# Substitutions in a minibinder for a lipocalin-like protein

The target is a lipocalin-like domain-containing protein from Gemmataceae.

Target sequence: MRTLLALGLVATVFGAYAVADDKKDPTTGKWVIESVTRDGKPNNALKGATREHTDGKYTLTPVKDSKAAPTTGTYTLDTTKSPVTIDIKPKGGTYDGKTLLGIAKLDGDTLTVAFAEPGKDRPTKFESAEGSGIVVAVHKKAK

Starting binder: SLVDRFEDMLKKMYEMVKKMVKMMEEMGMKDSPLGKMLKEMYDMLEQMLMRMFFQGPPPELLKQQ

This is the structural model for those sequences.
Amino acid sequence: MRTLLALGLVATVFGAYAVADDKKDPTTGKWVIESVTRDGKPNNALKGATREHTDGKYTLTPVKDSKAAPTTGTYTLDTTKSPVTIDIKPKGGTYDGKTLLGIAKLDGDTLTVAFAEPGKDRPTKFESAEGSGIVVAVHKKAK
Amino acid sequence: SLVDRFEDMLKKMYEMVKKMVKMMEEMGMKDSPLGKMLKEMYDMLEQMLMRMFFQGPPPELLKQQ
Repeated sequence: MRTLLALGLVATVFGAYAVADDKKDPTTGKWVIESVTRDGKPNNALKGATREHTDGKYTLTPVKDSKAAPTTGTYTLDTTKSPVTIDIKPKGGTYDGKTLLGIAKLDGDTLTVAFAEPGKDRPTKFESAEGSGIVVAVHKKAK
Repeated sequence: SLVDRFEDMLKKMYEMVKKMVKMMEEMGMKDSPLGKMLKEMYDMLEQMLMRMFFQGPPPELLKQQ
């Protein structure tokens, strides 16, 4: 009785877990950077660079015809939160091995990500005030 | 801050080099030695901006306040 119930419970838990894991990450795919604002300072230099999300990994690729190296890392979304949270772990650079706490939103074909410097509180708004160190990146769906 | 000043300098350099690359292209000189050098500078500045925004500023700037 308990062994059968335990197997049923385990199968149910794995089944529910598998169903949750079968949900696609809604940010999966290719996105084109529209703008980046850091610390209250907007920047259009990266407009046209791409961000790709695949299996919790991101790749930022420079504008077309650039020989600049791509930048990469991992991310974790929590869609049960409002705003949706995104934890970003860059690979390489000054923040290598650090976690950047952020929020994300999808508005139609627009993906907006806001994140703080390592060790700073997660943003609560999609705003980059002067002195905040917060980066806000706005992207449009590539496809 | 030093990070903000560095970002402003990079953006200004990026826009200046972008104009030079465009001028070389309009003159039919993008494949000249100078045209290629300016394109390499443009790509380097793009990489520096991308790294600063998404991987952090140079650590030297974080030590000075």

All structures and outcomes here are computed predictions, not measurements.

## Helix 2 and the target's Arg38 region

The baseline, meaning the best design so far, begins as the starting binder. Its helix 2 residue Asp43 hydrogen-bonds to target Ser66 and Lys67, while Phe53 rests against Val36, Arg38, Asn43 and Leu46. Would Asp43His with Phe53Trp be a step backward?

Result: Yes, predicted binding worsens greatly, and no reliable bound arrangement emerges. Either larger side chain could crowd its site.

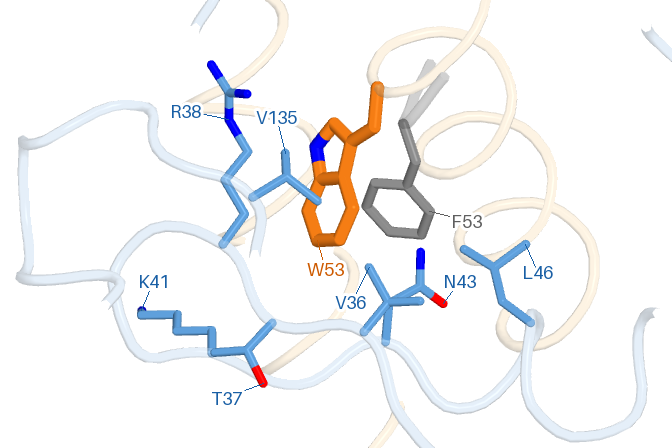
Phe53Trp near target Val36, Arg38, Asn43 and Leu46, with the old side chain gray, the new one orange and target residues blue. Here and below, any dashes link polar atoms that lie close in one sampled model; the text follows the consensus of the predictions, so the two can differ.

Consider Glu7Trp, which replaces a helix 1 salt bridge to target Arg38. Does it raise, lower or preserve binding?

Result: It lowers predicted binding. Tryptophan still touches Arg38 but cannot pair with its charge, the likely cost.

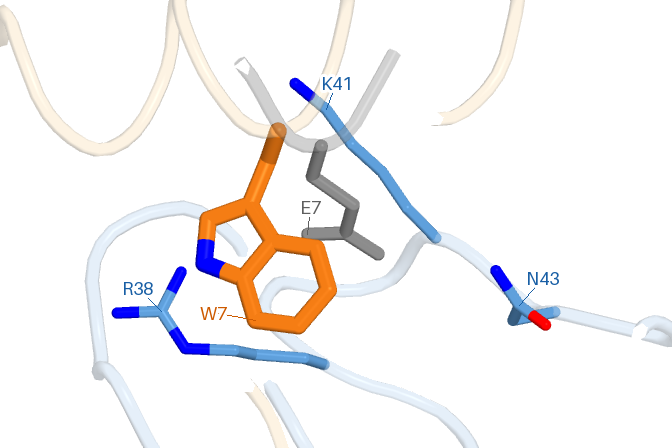
Glu7Trp near target Arg38, Lys41 and Asn43.

Met50, in helix 2, nestles among target Leu46, Leu60, Pro62 and Thr71. Does the Met50Lys mutant outperform the baseline?

Result: No, it is predicted to underperform badly, with no dependable placement on the target. Burying a charge in this largely nonpolar patch is probably costly.

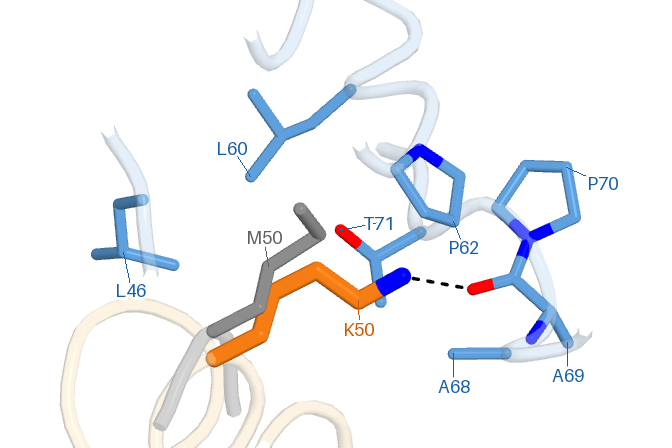
Met50Lys near target Leu46, Leu60, Pro62 and Thr71.

Binder Gln55, ending helix 2, touches target Thr71, Gly92 and Gly93 and hydrogen-bonds to the backbone of Lys91, Thr94 and Tyr95. Is binding preserved when Gln55Gly accompanies Phe53Gln at the Val36 patch?

Result: No, predicted binding is reduced. Gln53 keeps phenylalanine's neighbors, but Gly55 retains only the backbone bonds to Thr94 and Tyr95. Lost packing at 55 or added polarity at 53 could be responsible.

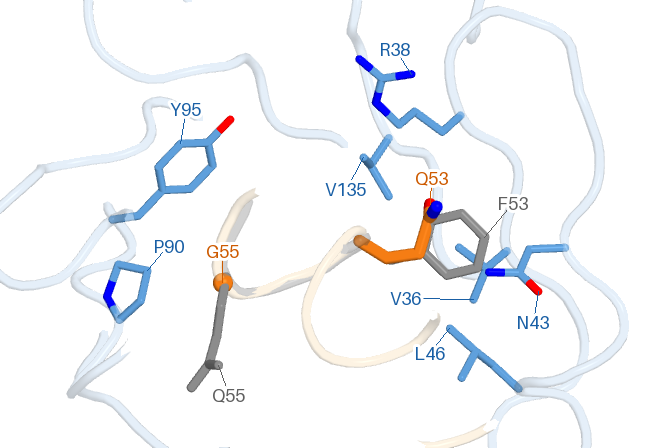
Phe53Gln and Gln55Gly near target Val36, Leu46, Pro90 and Tyr95.

## Helix 1 and the end of helix 2

In helix 1, Asp4 forms a salt bridge with target Arg38, and Tyr14 touches Ala45 and hydrogen-bonds to its backbone. Does binding get better or worse with Asp4Glu and Tyr14Ile?

Result: Most likely neither, by prediction, so the baseline stays. Glu4 pairs with Lys41 instead, and Ile14 touches Ala45 without the hydrogen bond, suggesting some latitude here.

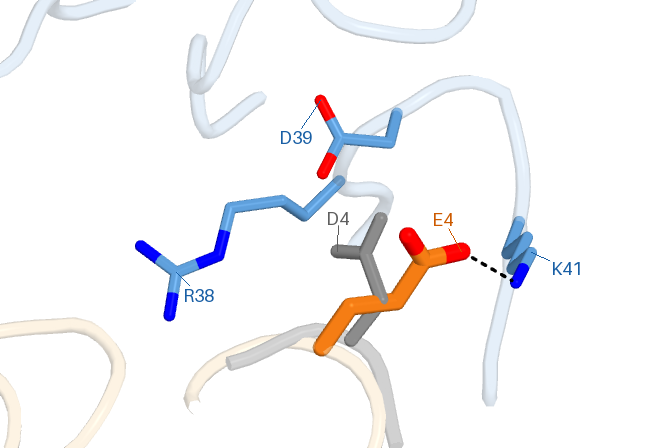
Asp4Glu near target Arg38, Asp39 and Lys41.

Binder Lys11 hydrogen-bonds to the target's Pro42 backbone and touches Asn43, while Gln55 grips the Lys91 loop. Would Lys11Asn with Gln55Phe be a step backward?

Result: Yes, a large predicted one, leaving no credible complex. Asparagine may be too short to reach Pro42, and phenylalanine's ring cannot replace glutamine's hydrogen bonding.

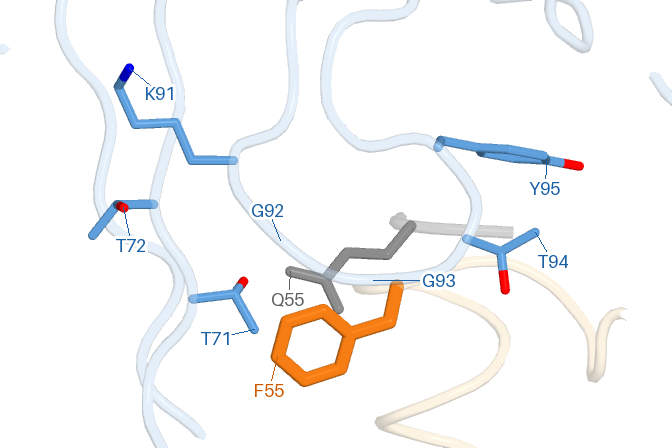
Gln55Phe near target Thr71 and Lys91 through Tyr95.

Consider Phe53Val, which shrinks the residue against target Val36, Arg38, Asn43 and Leu46, with Gln64Leu, at a helix 3 position without lasting target contact. Does the pair raise, lower or preserve binding?

Result: It raises predicted binding and becomes the baseline. Val53 meets Val36, Leu46 and Val135, a plausible nonpolar match. Leu64 makes no lasting contact, though an indirect contribution remains possible.

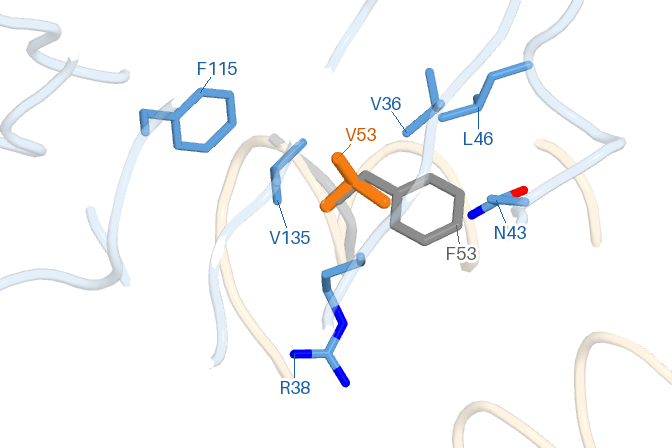
Phe53Val near target Val36, Leu46 and Val135.

Binder Glu7 pairs with target Arg38, and Leu49 in helix 2 now touches Ala45. Does Glu7Gln with Leu49Met outperform the baseline?

Result: No, it is predicted to underperform. Met49 keeps the Ala45 contact, while Gln7 offers Arg38 only a neutral hydrogen bond, again suggesting that the charge matters.

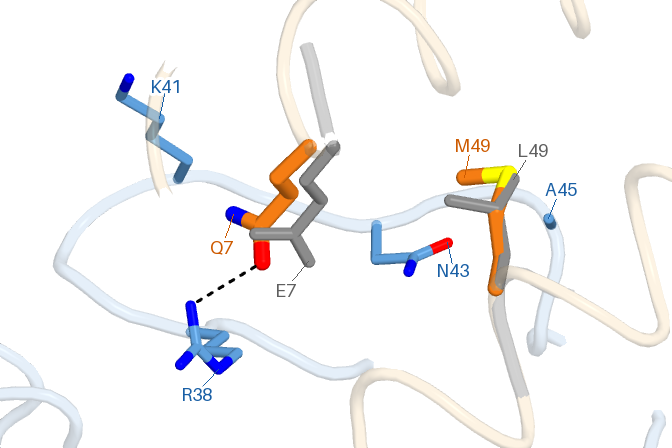
Leu49Met and Glu7Gln near target Arg38 and Ala45.

Is binding preserved if Leu49Met, beside target Ala45, comes instead with Glu7Pro at the Arg38 salt bridge?

Result: No, predicted binding falls sharply. Pro7 hardly reaches Arg38. Since both mutants share Met49, the extra loss points to proline, which probably also distorts helix 1.

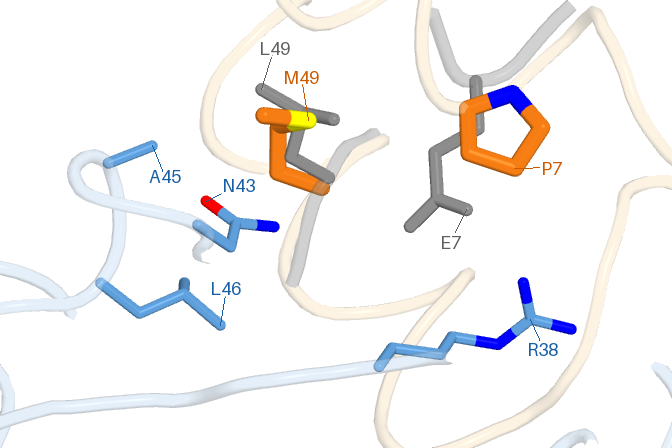
Leu49Met and Glu7Pro near target Arg38, Asn43 and Ala45.

## The target's Ser66 and Tyr95 loops

Glu46, in helix 2, hydrogen-bonds to target Ser66 and the Val63 backbone. Does binding get better or worse with Glu46Met?

Result: Better, the prediction says, and Met46 joins the baseline. It lies against Ala45, Pro62, Ser66 and Ala68, while binder Tyr42 gains a hydrogen bond to Asp65. This sheltered spot probably prefers an uncharged side chain.

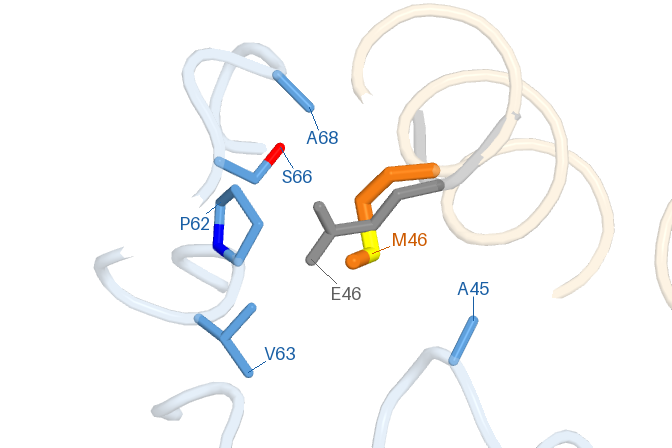
Glu46Met near target Ala45, Pro62, Ser66 and Ala68.

Binder Asp43 hydrogen-bonds to target Ser66 and the Lys67 backbone, and Leu62 in helix 3 grazes Thr94. Would Asp43Asn with Leu62Lys be a step backward?

Result: No, predicted binding stands still, and neither is kept. Asn43 maintains both hydrogen bonds, so charge seems dispensable there. Lys62 adds a salt bridge to Glu117 without net benefit.

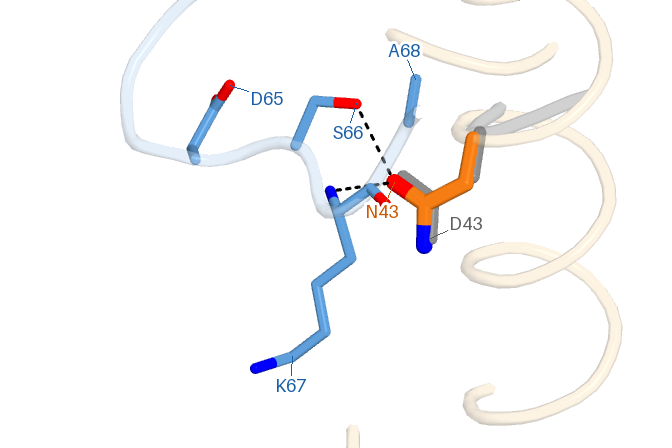
Asp43Asn near target Ser66 and Lys67.

Consider Lys39Thr with Gly56Leu. Helix 2's Lys39 hydrogen-bonds to the target's Asp65 backbone, and Gly56, in the loop after that helix, brushes Thr94 and Tyr95. Does the pair raise, lower or preserve binding?

Result: It greatly lowers predicted binding. Thr39 loses touch with the target, while Leu56 reaches Tyr95, Leu100, Glu117 and Pro118. The lost bond, or strain in a turn suited to glycine, may outweigh those additions.

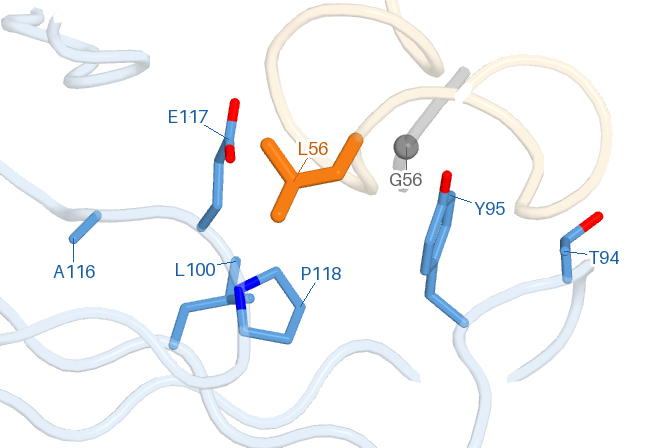
Gly56Leu near target Tyr95, Leu100, Glu117 and Pro118.

## Around target Asn43 to Leu46 and the flanking loops

Binder Lys11 contacts target Pro42 and Asn43, and Gln55 holds the Lys91 loop. Does Lys11Phe with Gln55His outperform the baseline?

Result: No, it is predicted to underperform. Phe11 lies along Asn43, Asn44 and Ala45 without bonding to Pro42. His55 adds hydrogen bonds to Tyr58, Thr72 and Gly92, but binder Met46, Leu49 and Val53 each lose a contact, perhaps because the helix shifts.

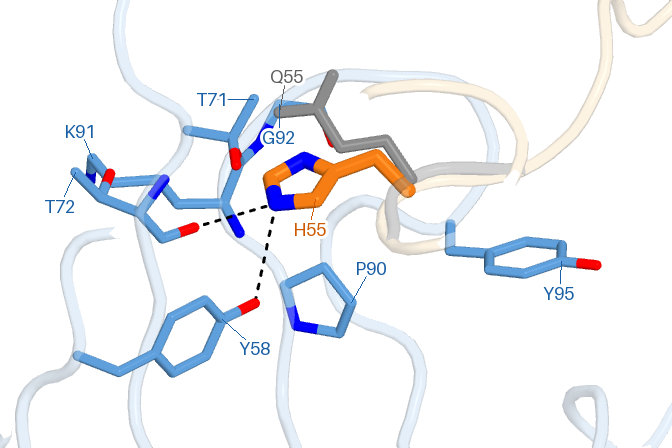
Gln55His near target Tyr58, Thr72, Lys91 and Gly92.

Binder Tyr42 leans on target Asp65 and Ser66, and Met50 fills the patch around Leu46, Leu60 and Pro62. Is binding preserved with Tyr42Glu and Met50Asn?

Result: No, predicted binding drops steeply. Glu42 loses contact, possibly repelled by Asp65, and Asn50 touches only Leu46. Either could matter, though the latter fits the earlier sign that position 50 dislikes polarity.

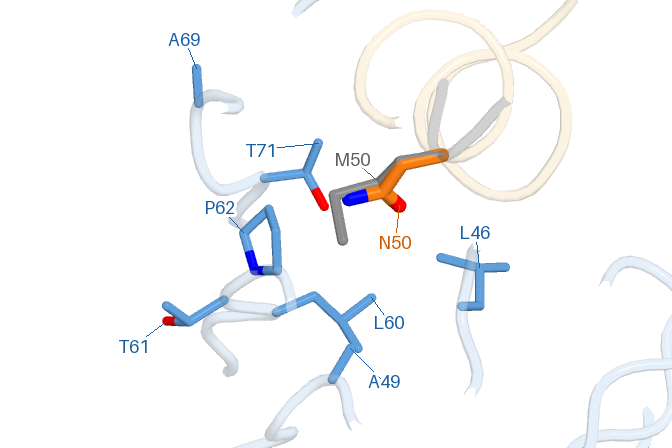
Met50Asn near target Leu46, Leu60 and Pro62.

Binder Lys39 bonds to the target's Asp65 backbone, and Met46 touches Ala45, Pro62, Ser66 and Ala68. Does binding get better or worse with Lys39Gln and Met46Gln?

Result: Most likely neither, according to the prediction, and the baseline holds. Gln39 keeps its bond. Gln46 bonds to the Ala45 backbone and touches Val63, Ser66 and Ala68, suggesting that neutrality matters more than hydrophobicity here.

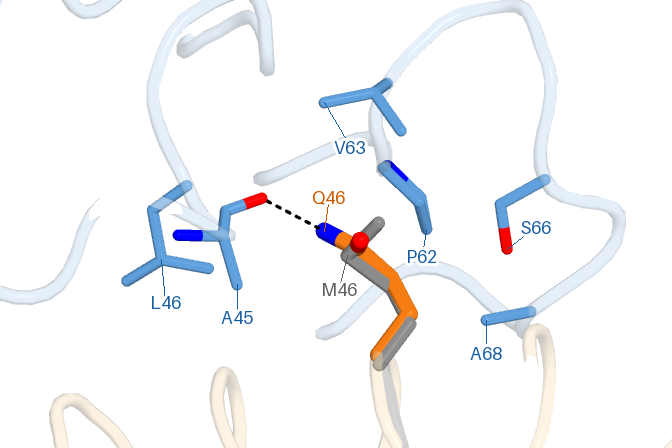
Met46Gln near target Ala45, Val63, Ser66 and Ala68.

Binder Lys11 and Lys39 hydrogen-bond to the target backbone at Pro42 and Asp65, respectively. Would Lys11Trp with Lys39Asp be a step backward?

Result: Yes, predicted binding worsens. Trp11 covers Asn43 through Ala45, and Asp39 makes no lasting contact. Losing both backbone bonds is a plausible cause.

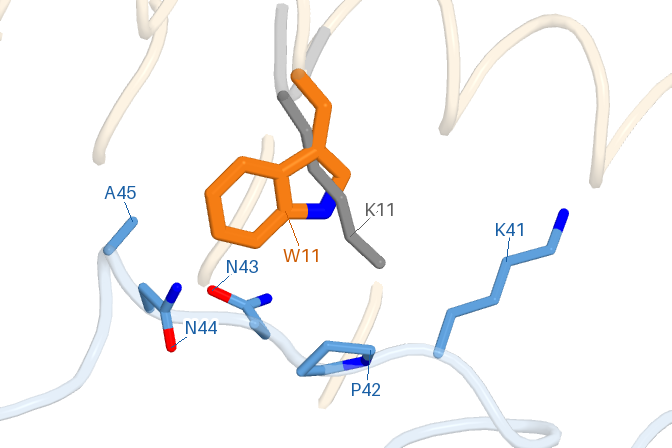
Lys11Trp near target Pro42, Asn43, Asn44 and Ala45.

Consider Val53Tyr with Pro59Glu. Binder Val53 now touches target Val36, Asn43, Leu46 and Val135, while Pro59 in helix 3 skims Thr94. Does the pair raise, lower or preserve binding?

Result: It raises predicted binding, and both are kept. Tyr53 rests against Val36, Arg38 and Leu46 and hydrogen-bonds to Asn43. Glu59 makes a backbone hydrogen bond with Thr94. Either new bond could contribute.

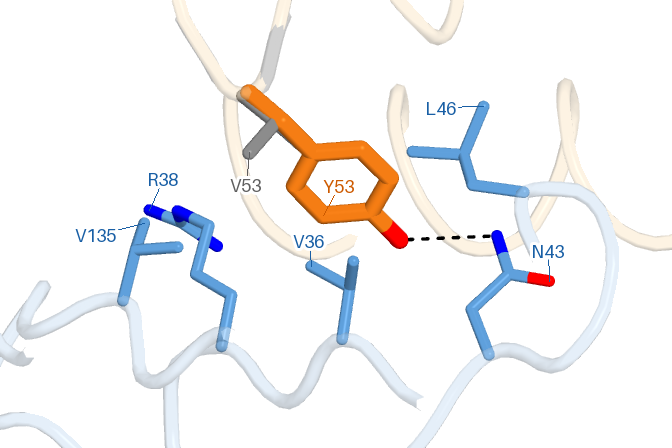
Val53Tyr near target Val36, Arg38, Asn43 and Leu46.

## What the target wants

The best design carries Glu46Met, Phe53Tyr, Pro59Glu and Gln64Leu, and is predicted to bind far better than the start.

Final binder: SLVDRFEDMLKKMYEMVKKMVKMMEEMGMKDSPLGKMLKEMYDMLMQMLMRMYFQGPPEELLKLQ

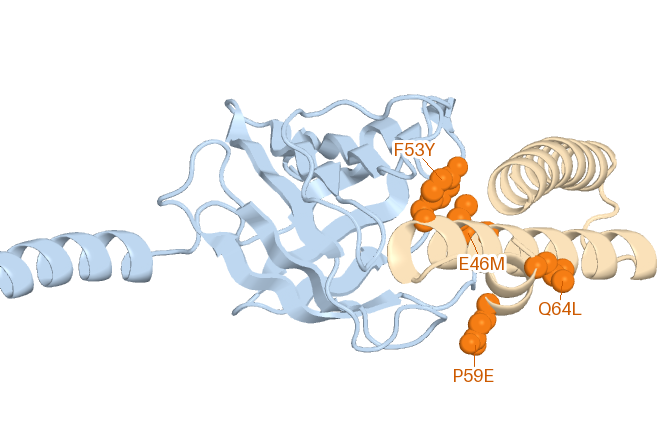
The final complex, with the target pale blue, the binder pale orange and side chains that differ from the start as orange spheres.

The predictions favor a nonpolar center on binder helix 2: methionine at 50 against target Leu46, Leu60 and Pro62, beside the untested Phe54. Position 46 suits a long, uncharged side chain. At 53, valine and especially tyrosine fare well, though each arrives with another substitution.

Around that center, the predictions favor glutamate at binder position 7 for target Arg38, lysine at 11 for Pro42, lysine or glutamine at 39 for the Asp65 backbone, and aspartate or asparagine at 43 for Ser66 and Lys67. Tyr42, Gln55 and Gly56 also appear worth keeping, although the evidence comes from paired substitutions.

They disfavor lysine or asparagine at 50, loss of the charge at 7, proline in helix 1, and trading hydrogen bonds to the target's backbone for bulk. Extra contacts alone do not ensure better predicted binding.